# Substitutions in a nanobody against a bacterial peptidyl-prolyl cis-trans isomerase

The starting design is a 119-residue nanobody (VHH) that sets its CDR3 loop into a largely hydrophobic pocket of a bacterial peptidyl-prolyl cis-trans isomerase. All structures here are predicted, and each outcome comes from comparing computed interfaces rather than from measurement.

Target sequence: MTQLNTGPTDDQQITDPGAIDDDASSEFTETTSGLKYRVLRKGDGAMPAASDSVEVHYKGWLEDGSIFDSSYRRGETISFPLSGVIPGWTEGMQLVGQGGMIELQIPSDLGYGPRGMPPVIPGGATLQFLVELFDVK

Starting design: EVQLVESGGGVVQPGGSLRLSCAASGSTLTRYSMYWYRQAAGIERELIATILTGGRTYYVDSVKGRFTISRDNSENTMYLQMNSLRAEDTGLYYCAAANLPLSESSYYWGQGTLVTVSS

A model of the two together, with the target as the first chain:
Amino acid sequence: MTQLNTGPTDDQQITDPGAIDDDASSEFTETTSGLKYRVLRKGDGAMPAASDSVEVHYKGWLEDGSIFDSSYRRGETISFPLSGVIPGWTEGMQLVGQGGMIELQIPSDLGYGPRGMPPVIPGGATLQFLVELFDVK
Amino acid sequence: EVQLVESGGGVVQPGGSLRLSCAASGSTLTRYSMYWYRQAAGIERELIATILTGGRTYYVDSVKGRFTISRDNSENTMYLQMNSLRAEDTGLYYCAAANLPLSESSYYWGQGTLVTVSS
């Protein structure tokens, strides 16, 4: 059985993701939109709605493992309105409760599309995210 | 949360230079990746330069070697130095701030500053 982990790290991280549940599934679930996800830690609090804001730690990486952004490099959580993020985040964050941790594989049509977001997100890229949900507002 | 105000636009002859400023308030700009976009009349906004939270920069090919993005954290201000200006550089220039995974339409946008390159 493959050991789950919290994704790649780099030498710029000053904090680390928290613990994964002992019984977390290693398998991804695909939704009807094409989003893939797995819950690494169940939360026991509120699940976000699409109109909410979420306070998170997160990191994102490309399929080659290169990290394009990470709140763990800054040591501080950040809040995002789910109405203002890429569609894969809007859907994905509704699948985990407050206190939880979710891993997302976001196909480009739920991310930044054929254009990407240079320099870090090439066109057509599938995005990997680890997200710890601290608060729902 | 962060408010951005651009300045420094104006009329300049081809080959000339301008320096645009993007003053931030309400938050420190070091928390964000920062962007310059430009928009010619009747065309969608085009990303032209980026400075990431860690300081790494990016330029589209049409401005490489002519434009330089920078920031001064003590003044909470980002700059775009534009050299060797061409007529096709004419447009409304916007600064923006964001972290991924924000969608582009939800970035924190300035109101824009006009640059006109004409003889």

Numbering is sequential along each chain and follows no antibody scheme. Binder Leu100 lies against target Phe68, Tyr112 and Ile121, and binder Pro101 against target Phe80, Val85, Ile86 and Trp89. The CDR3 backbone hydrogen-bonds to target Tyr58, Gly84, Ile86 and Tyr112, while CDR2 meets target Pro119 and Val120. Each design is built from and compared with the parent, meaning the best design so far. All substitutions are in the binder.

## S103W and Y107L

In CDR3, Ser103 hydrogen-bonds to the backbone of target Gly84, and Tyr107 rests on target Met117. The calculation strongly disfavors replacing them with tryptophan and leucine. Trp103 reaches target Val85, Ile86 and Pro87, but Leu107 has no steady partner, and binder Ser106 loses its hydrogen bond to target Gly84. These losses may outweigh the added packing, though neither substitution is tested alone.

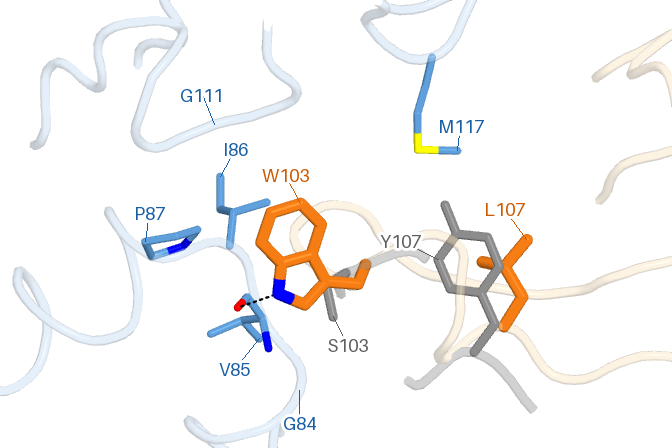
S103W and Y107L beside target Gly84 to Pro87 and Met117, with old side chains gray, new ones orange and target residues blue. Dashes in these pictures mark polar contacts in a single prediction; the text follows the consensus of the predictions, so the two can differ.

## P101I and S103L

Isoleucine replaces Pro101 in the pocket, and leucine replaces Ser103 beside target Gly84. This design is disfavored. Ile101 keeps the proline's contacts and adds target Phe129, while Leu103 trades a side-chain hydrogen bond for packing along target Gly84 to Ile86. The cost may lie in that bond or in losing proline's restraint on the loop.

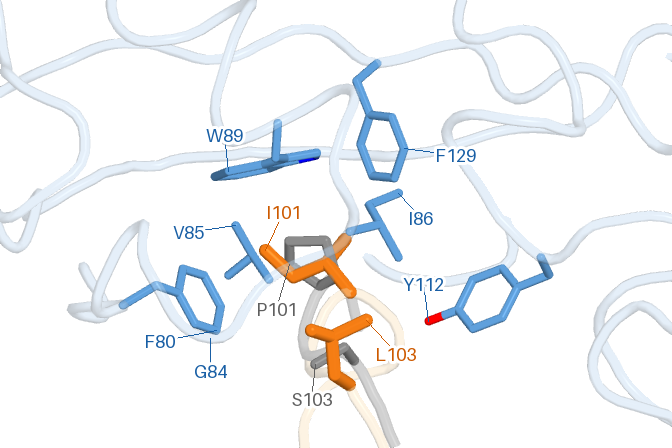
P101I and S103L with target Phe80, Gly84, Val85, Ile86, Trp89 and Phe129.

## L100D

Aspartate replaces Leu100, which sits among target Phe68, Tyr112 and Ile121. The substitution is strongly disfavored by the calculation, and the binder can no longer be placed reliably. Burying a carboxylate among these side chains probably strips it of water with little in return.

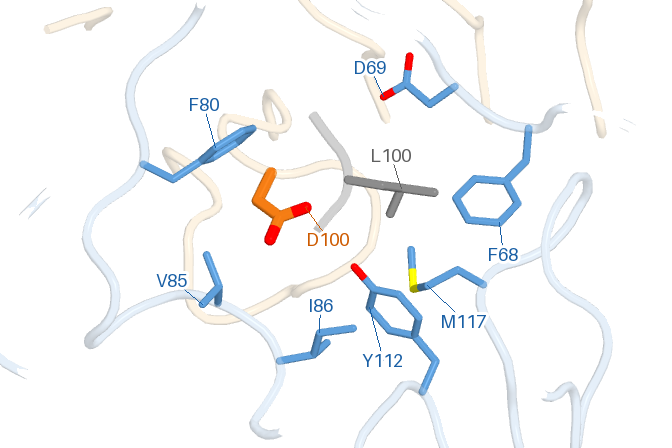
L100D laid onto the parent's pose, near target Phe68, Asp69, Ile86 and Tyr112.

## S106N

Ser106 in CDR3, which touches target Gly84 and hydrogen-bonds to its backbone, becomes asparagine. The calculation is essentially indifferent, so the parent stays. Asn106 keeps the contact without the bond, while binder Thr53 gains hydrogen bonds to target Asp69 and Arg74. The changes may roughly cancel.

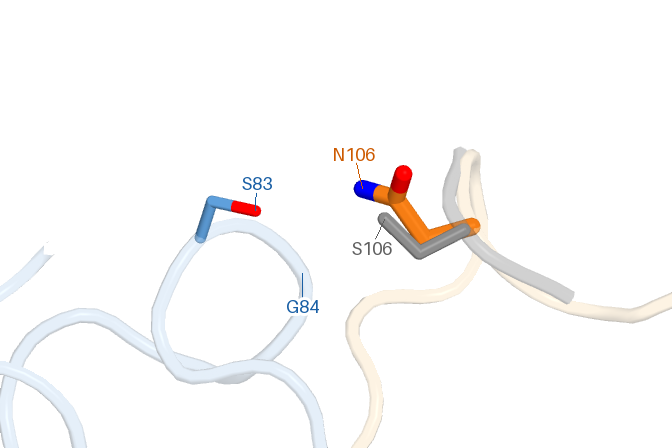
S106N beside target Ser83 and Gly84.

## T50R

Arginine replaces Thr50, a CDR2 residue that only grazes target Pro119. The result is disfavored. Arg50 meets target Val120, binder Glu44 gains a salt bridge to target Arg115, and binder Thr53 contacts target Arg74. These gains do not explain the outcome, although a long, charged side chain may be a poor match for the nonpolar patch at Val120.

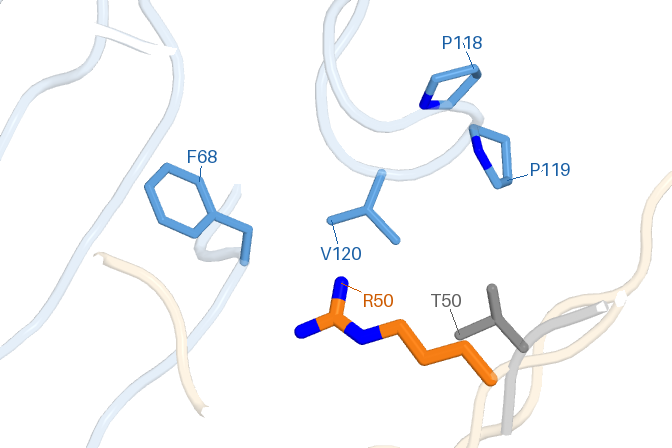
T50R near target Phe68, Pro118, Pro119 and Val120.

## L102R and S103R

Leu102 leans on target Phe80, and Ser103 bonds to target Gly84; both become arginine. The calculation favors this design, which becomes the parent. Arg102 keeps the leucine's contacts and extends to target Pro81. Arg103 lies along target Gly84 to Ile86 and hydrogen-bonds to the backbones of Ser83 and Val85. Binder Thr53 also engages target Arg74. Arginine plausibly suits this rim because its stem can pack while its tip donates hydrogen bonds to carbonyls, but the credit belongs to the pair.

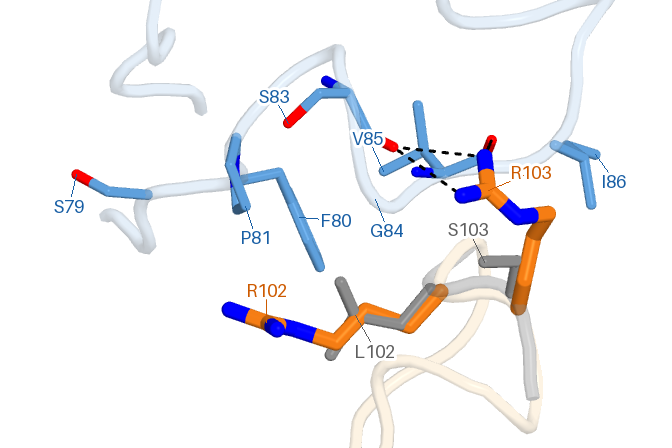
L102R and S103R with target Phe80, Pro81 and Ser83 to Ile86.

## N99L

Leucine replaces Asn99, a CDR3 residue against target Ile78 and Phe80. It is neither favored nor disfavored, and the parent keeps asparagine. Leu99 touches the same two residues, and binder Leu47 and Val60 pick up target Pro119. Greater hydrophobicity at position 99 seems to offer little.

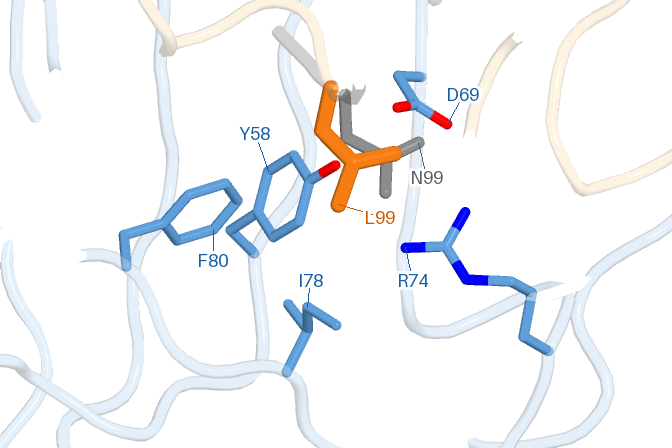
N99L among target Tyr58, Asp69, Arg74, Ile78 and Phe80.

## T53D and N99M

Thr53 in CDR2, which lies against target Arg74 and hydrogen-bonds to it, becomes aspartate. Asn99, against target Ile78 and Phe80, becomes methionine. Together they are strongly disfavored. Asp53 forms salt bridges with target Arg73 and Arg74, and Met99 keeps the old contacts, but binder Tyr58 leaves target Val120 and binder Ser106 loses its bond to target Gly84. Those distant losses suggest a shift in seating that the salt bridges do not repay.

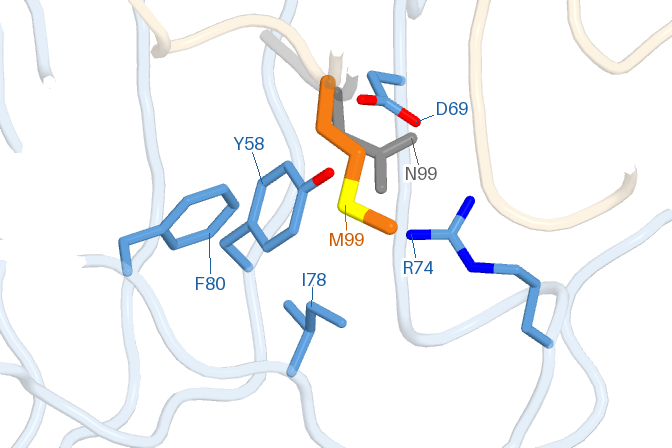
N99M with target Tyr58, Asp69, Arg74, Ile78 and Phe80.

## G54D and Y107F

Aspartate replaces Gly54, a CDR2 residue with no lasting target contact, and phenylalanine replaces Tyr107 on target Met117. Strongly favored by the calculation, both substitutions are carried forward. Asp54 makes a salt bridge with Arg73 on a target helix, while Phe107 keeps a ring against Met117. The added charge pair is an attractive explanation, though removing the hydroxyl may also contribute.

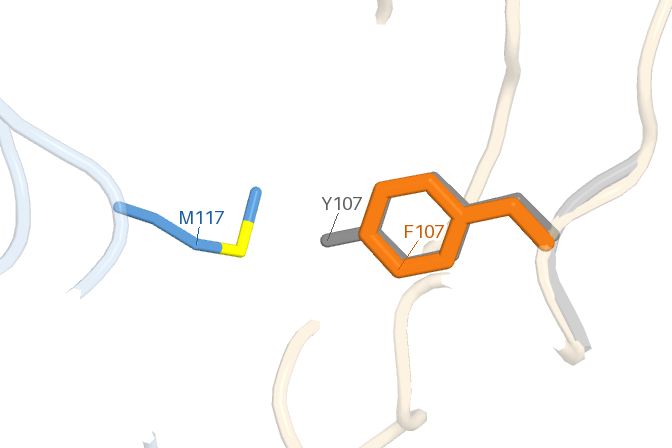
Y107F beside target Met117.

## T53H and P101Y

Thr53, now hydrogen-bonded to target Asp69 and Arg74, becomes histidine. Pro101, enclosed by target Phe80, Val85, Ile86, Trp89 and Phe129, becomes tyrosine. The calculation disfavors this design by a wide margin. His53 preserves the threonine's contacts, but Tyr101 packs only against target Tyr58 and Phe129 and loses the backbone bond to target Tyr112. Binder Asn99 also loses its contacts. The pattern suggests that tyrosine is too large for the proline's seat, although its effect is not isolated.

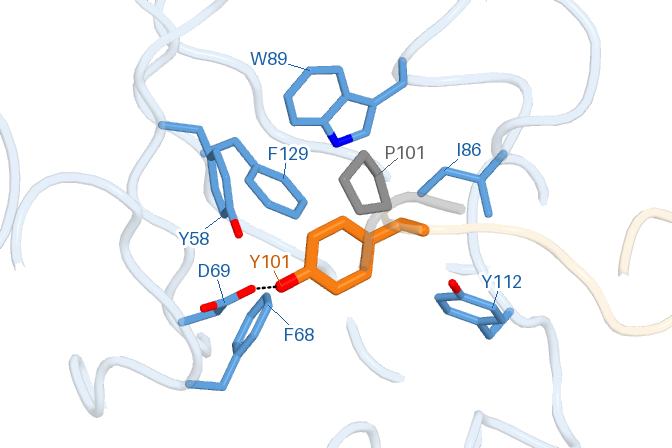
P101Y among target Tyr58, Ile86, Trp89, Tyr112 and Phe129.

## R56Q and N99D

Glutamine replaces CDR2 Arg56, which bonds to the backbone of target Ile67 while lying near the like charge of target Arg73. Aspartate replaces Asn99, which bonds to target Asp69. The pair is strongly disfavored. Gln56 makes no steady contact, and Asp99, still against Ile78 and Phe80, puts a negative charge beside Asp69. Binder Thr53 loses its own bond to Asp69 as well. Repulsion and lost hydrogen bonds probably both contribute.

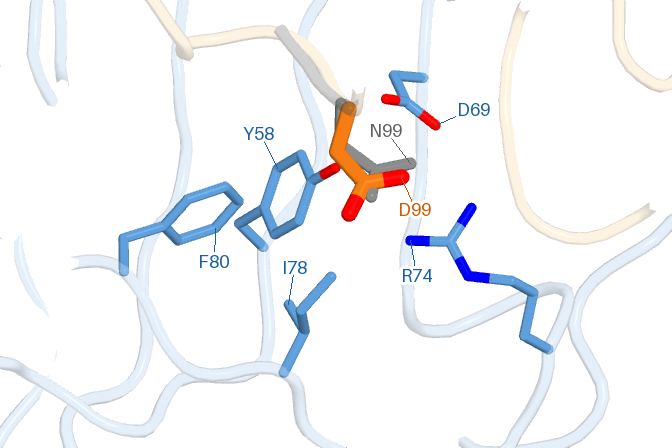
N99D near target Asp69, Arg74, Ile78 and Phe80.

## Y58L

The binder's Tyr58, in CDR2, covers target Pro119 and Val120 and is changed to leucine. This substitution is favored by the calculation and joins the parent. Leu58 keeps both contacts, and binder framework residue Leu47 now reaches Pro119. A smaller aliphatic side chain may let this nonpolar target loop settle closer.

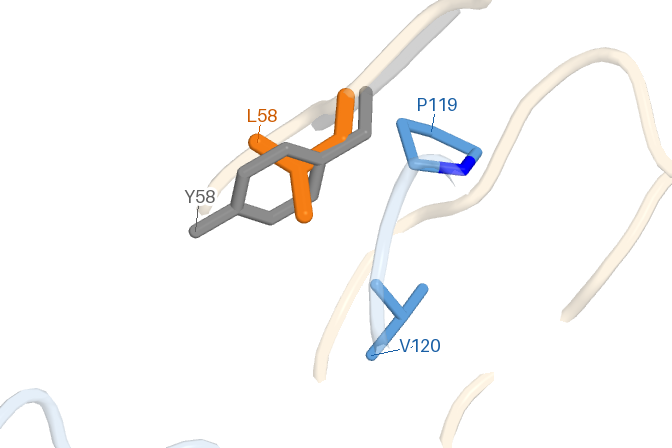
Y58L against target Pro119 and Val120.

## Y59W and L100F

Tryptophan replaces Tyr59, which just brushes target Pro119, and phenylalanine replaces Leu100 among target Phe68, Tyr112, Met117 and Ile121. The calculation disfavors the combination. Trp59 remains peripheral, while Phe100 adds target Val120 and a backbone bond to target Asp69. Binder Thr53 and Asn99, however, both lose their bonds to Asp69, so the ring may gain contact at the expense of the neighboring polar network.

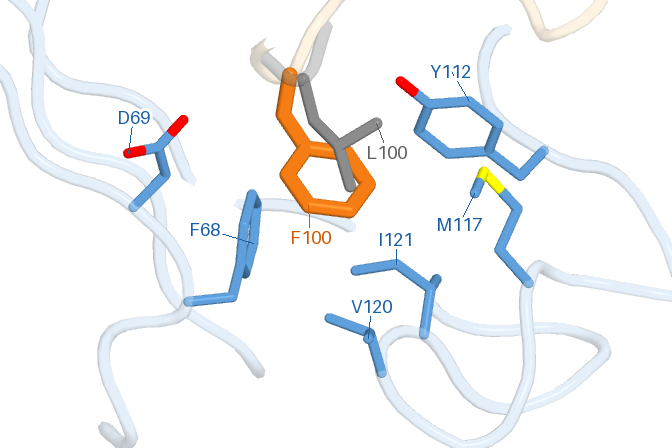
L100F with target Phe68, Asp69, Tyr112, Met117, Val120 and Ile121.

## Y35D

Tyr35 in CDR1 rests against target Met117 and becomes aspartate. The change is disfavored. Asp35 finds no steady partner, and binder Glu104 also loses contact with Met117, though binder Leu52 gains target Val120. The ring probably gives the methionine nonpolar cover that a short, charged side chain cannot supply.

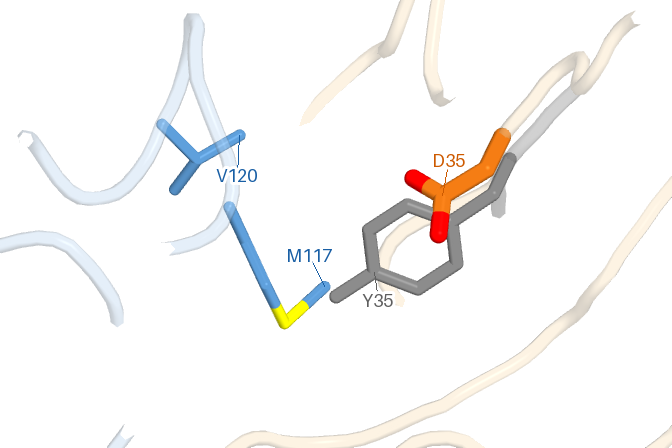
Y35D near target Met117 and Val120.

## R56K and L100Y

Lysine replaces Arg56, the partner of target Ile67, and tyrosine replaces Leu100, whose backbone bonds to target Tyr58 in the pocket. This design is heavily disfavored by the calculation. Lys56 has no steady hold on the target. Tyr100 adds contacts with target Asp69 and Val120, and its backbone bonds to Asp69 and Tyr112 instead of Tyr58. Binder Thr53 and Asn99 again lose their bonds to Asp69. Both a crowded pocket and the missing arginine bond could be responsible.

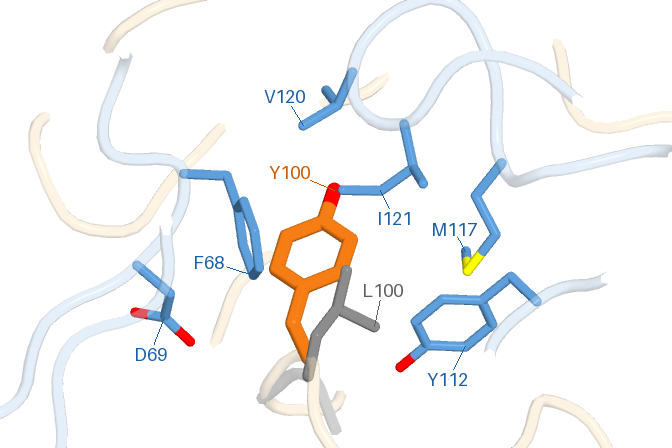
L100Y among target Phe68, Asp69, Tyr112, Met117, Val120 and Ile121.

## R56W and L100M

Arg56, bonded to the backbone of target Ile67, becomes tryptophan, and Leu100, against target Phe68 and Tyr112, becomes methionine. The calculation disfavors these substitutions. Trp56 makes no lasting contact. Met100 keeps the leucine's packing and adds target Val120, but lacks the backbone bond to target Tyr58. Either lost hydrogen bond might account for the result.

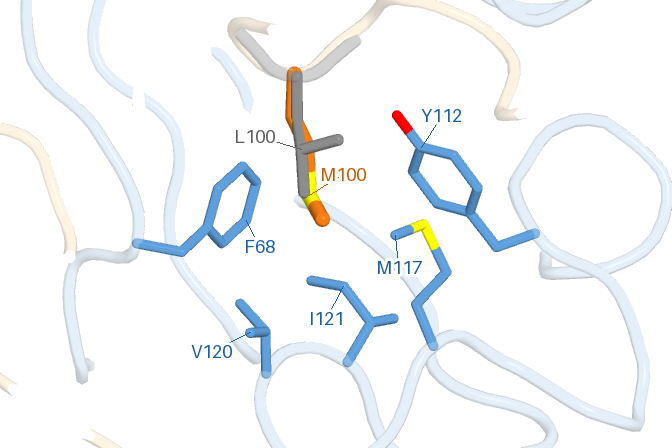
L100M with target Phe68, Tyr112, Met117, Val120 and Ile121.

## G54D, Y58L, L102R, S103R and Y107F together

The best design of the series carries these five substitutions. The calculation strongly favors it over the starting design and predicts its interface with confidence.

Final design: EVQLVESGGGVVQPGGSLRLSCAASGSTLTRYSMYWYRQAAGIERELIATILTDGRTLYVDSVKGRFTISRDNSENTMYLQMNSLRAEDTGLYYCAAANLPRRESSFYWGQGTLVTVSS

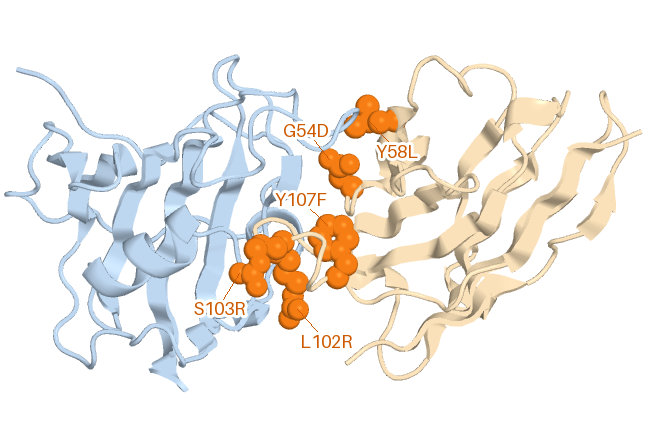
The whole final complex, with the target pale blue, the binder pale orange and side chains that differ from the start as orange spheres.

## What this target wants from a binder

The predictions favor a compact hydrophobic CDR3 tip, with Leu100 and Pro101 in the pocket and their backbone bonded to target Tyr58, Ile86 and Tyr112. Aspartate at 100 is strongly disfavored. Every design with a larger residue at either position also falls behind, although each carries a second substitution.

At the rim, the predictions favor arginines at binder 102 and 103, tested as a pair. The target loop from Met117 to Val120 appears to want nonpolar cover, supplied by aromatic rings at binder 35 and 107 and leucine at 58. Charged replacements at binder 35 and 50 are disfavored.

On the polar side, the favored arrangement has binder Asp54 paired with target Arg73, binder Thr53 and Asn99 bonded to target Asp69, and binder Arg56 bonded to the backbone of target Ile67. Leucine at 99 and asparagine at 106 are tolerated in earlier parents without benefit. The predictions argue against placing an acid beside target Asp69, and against adding bulk that gains contacts while displacing existing hydrogen bonds.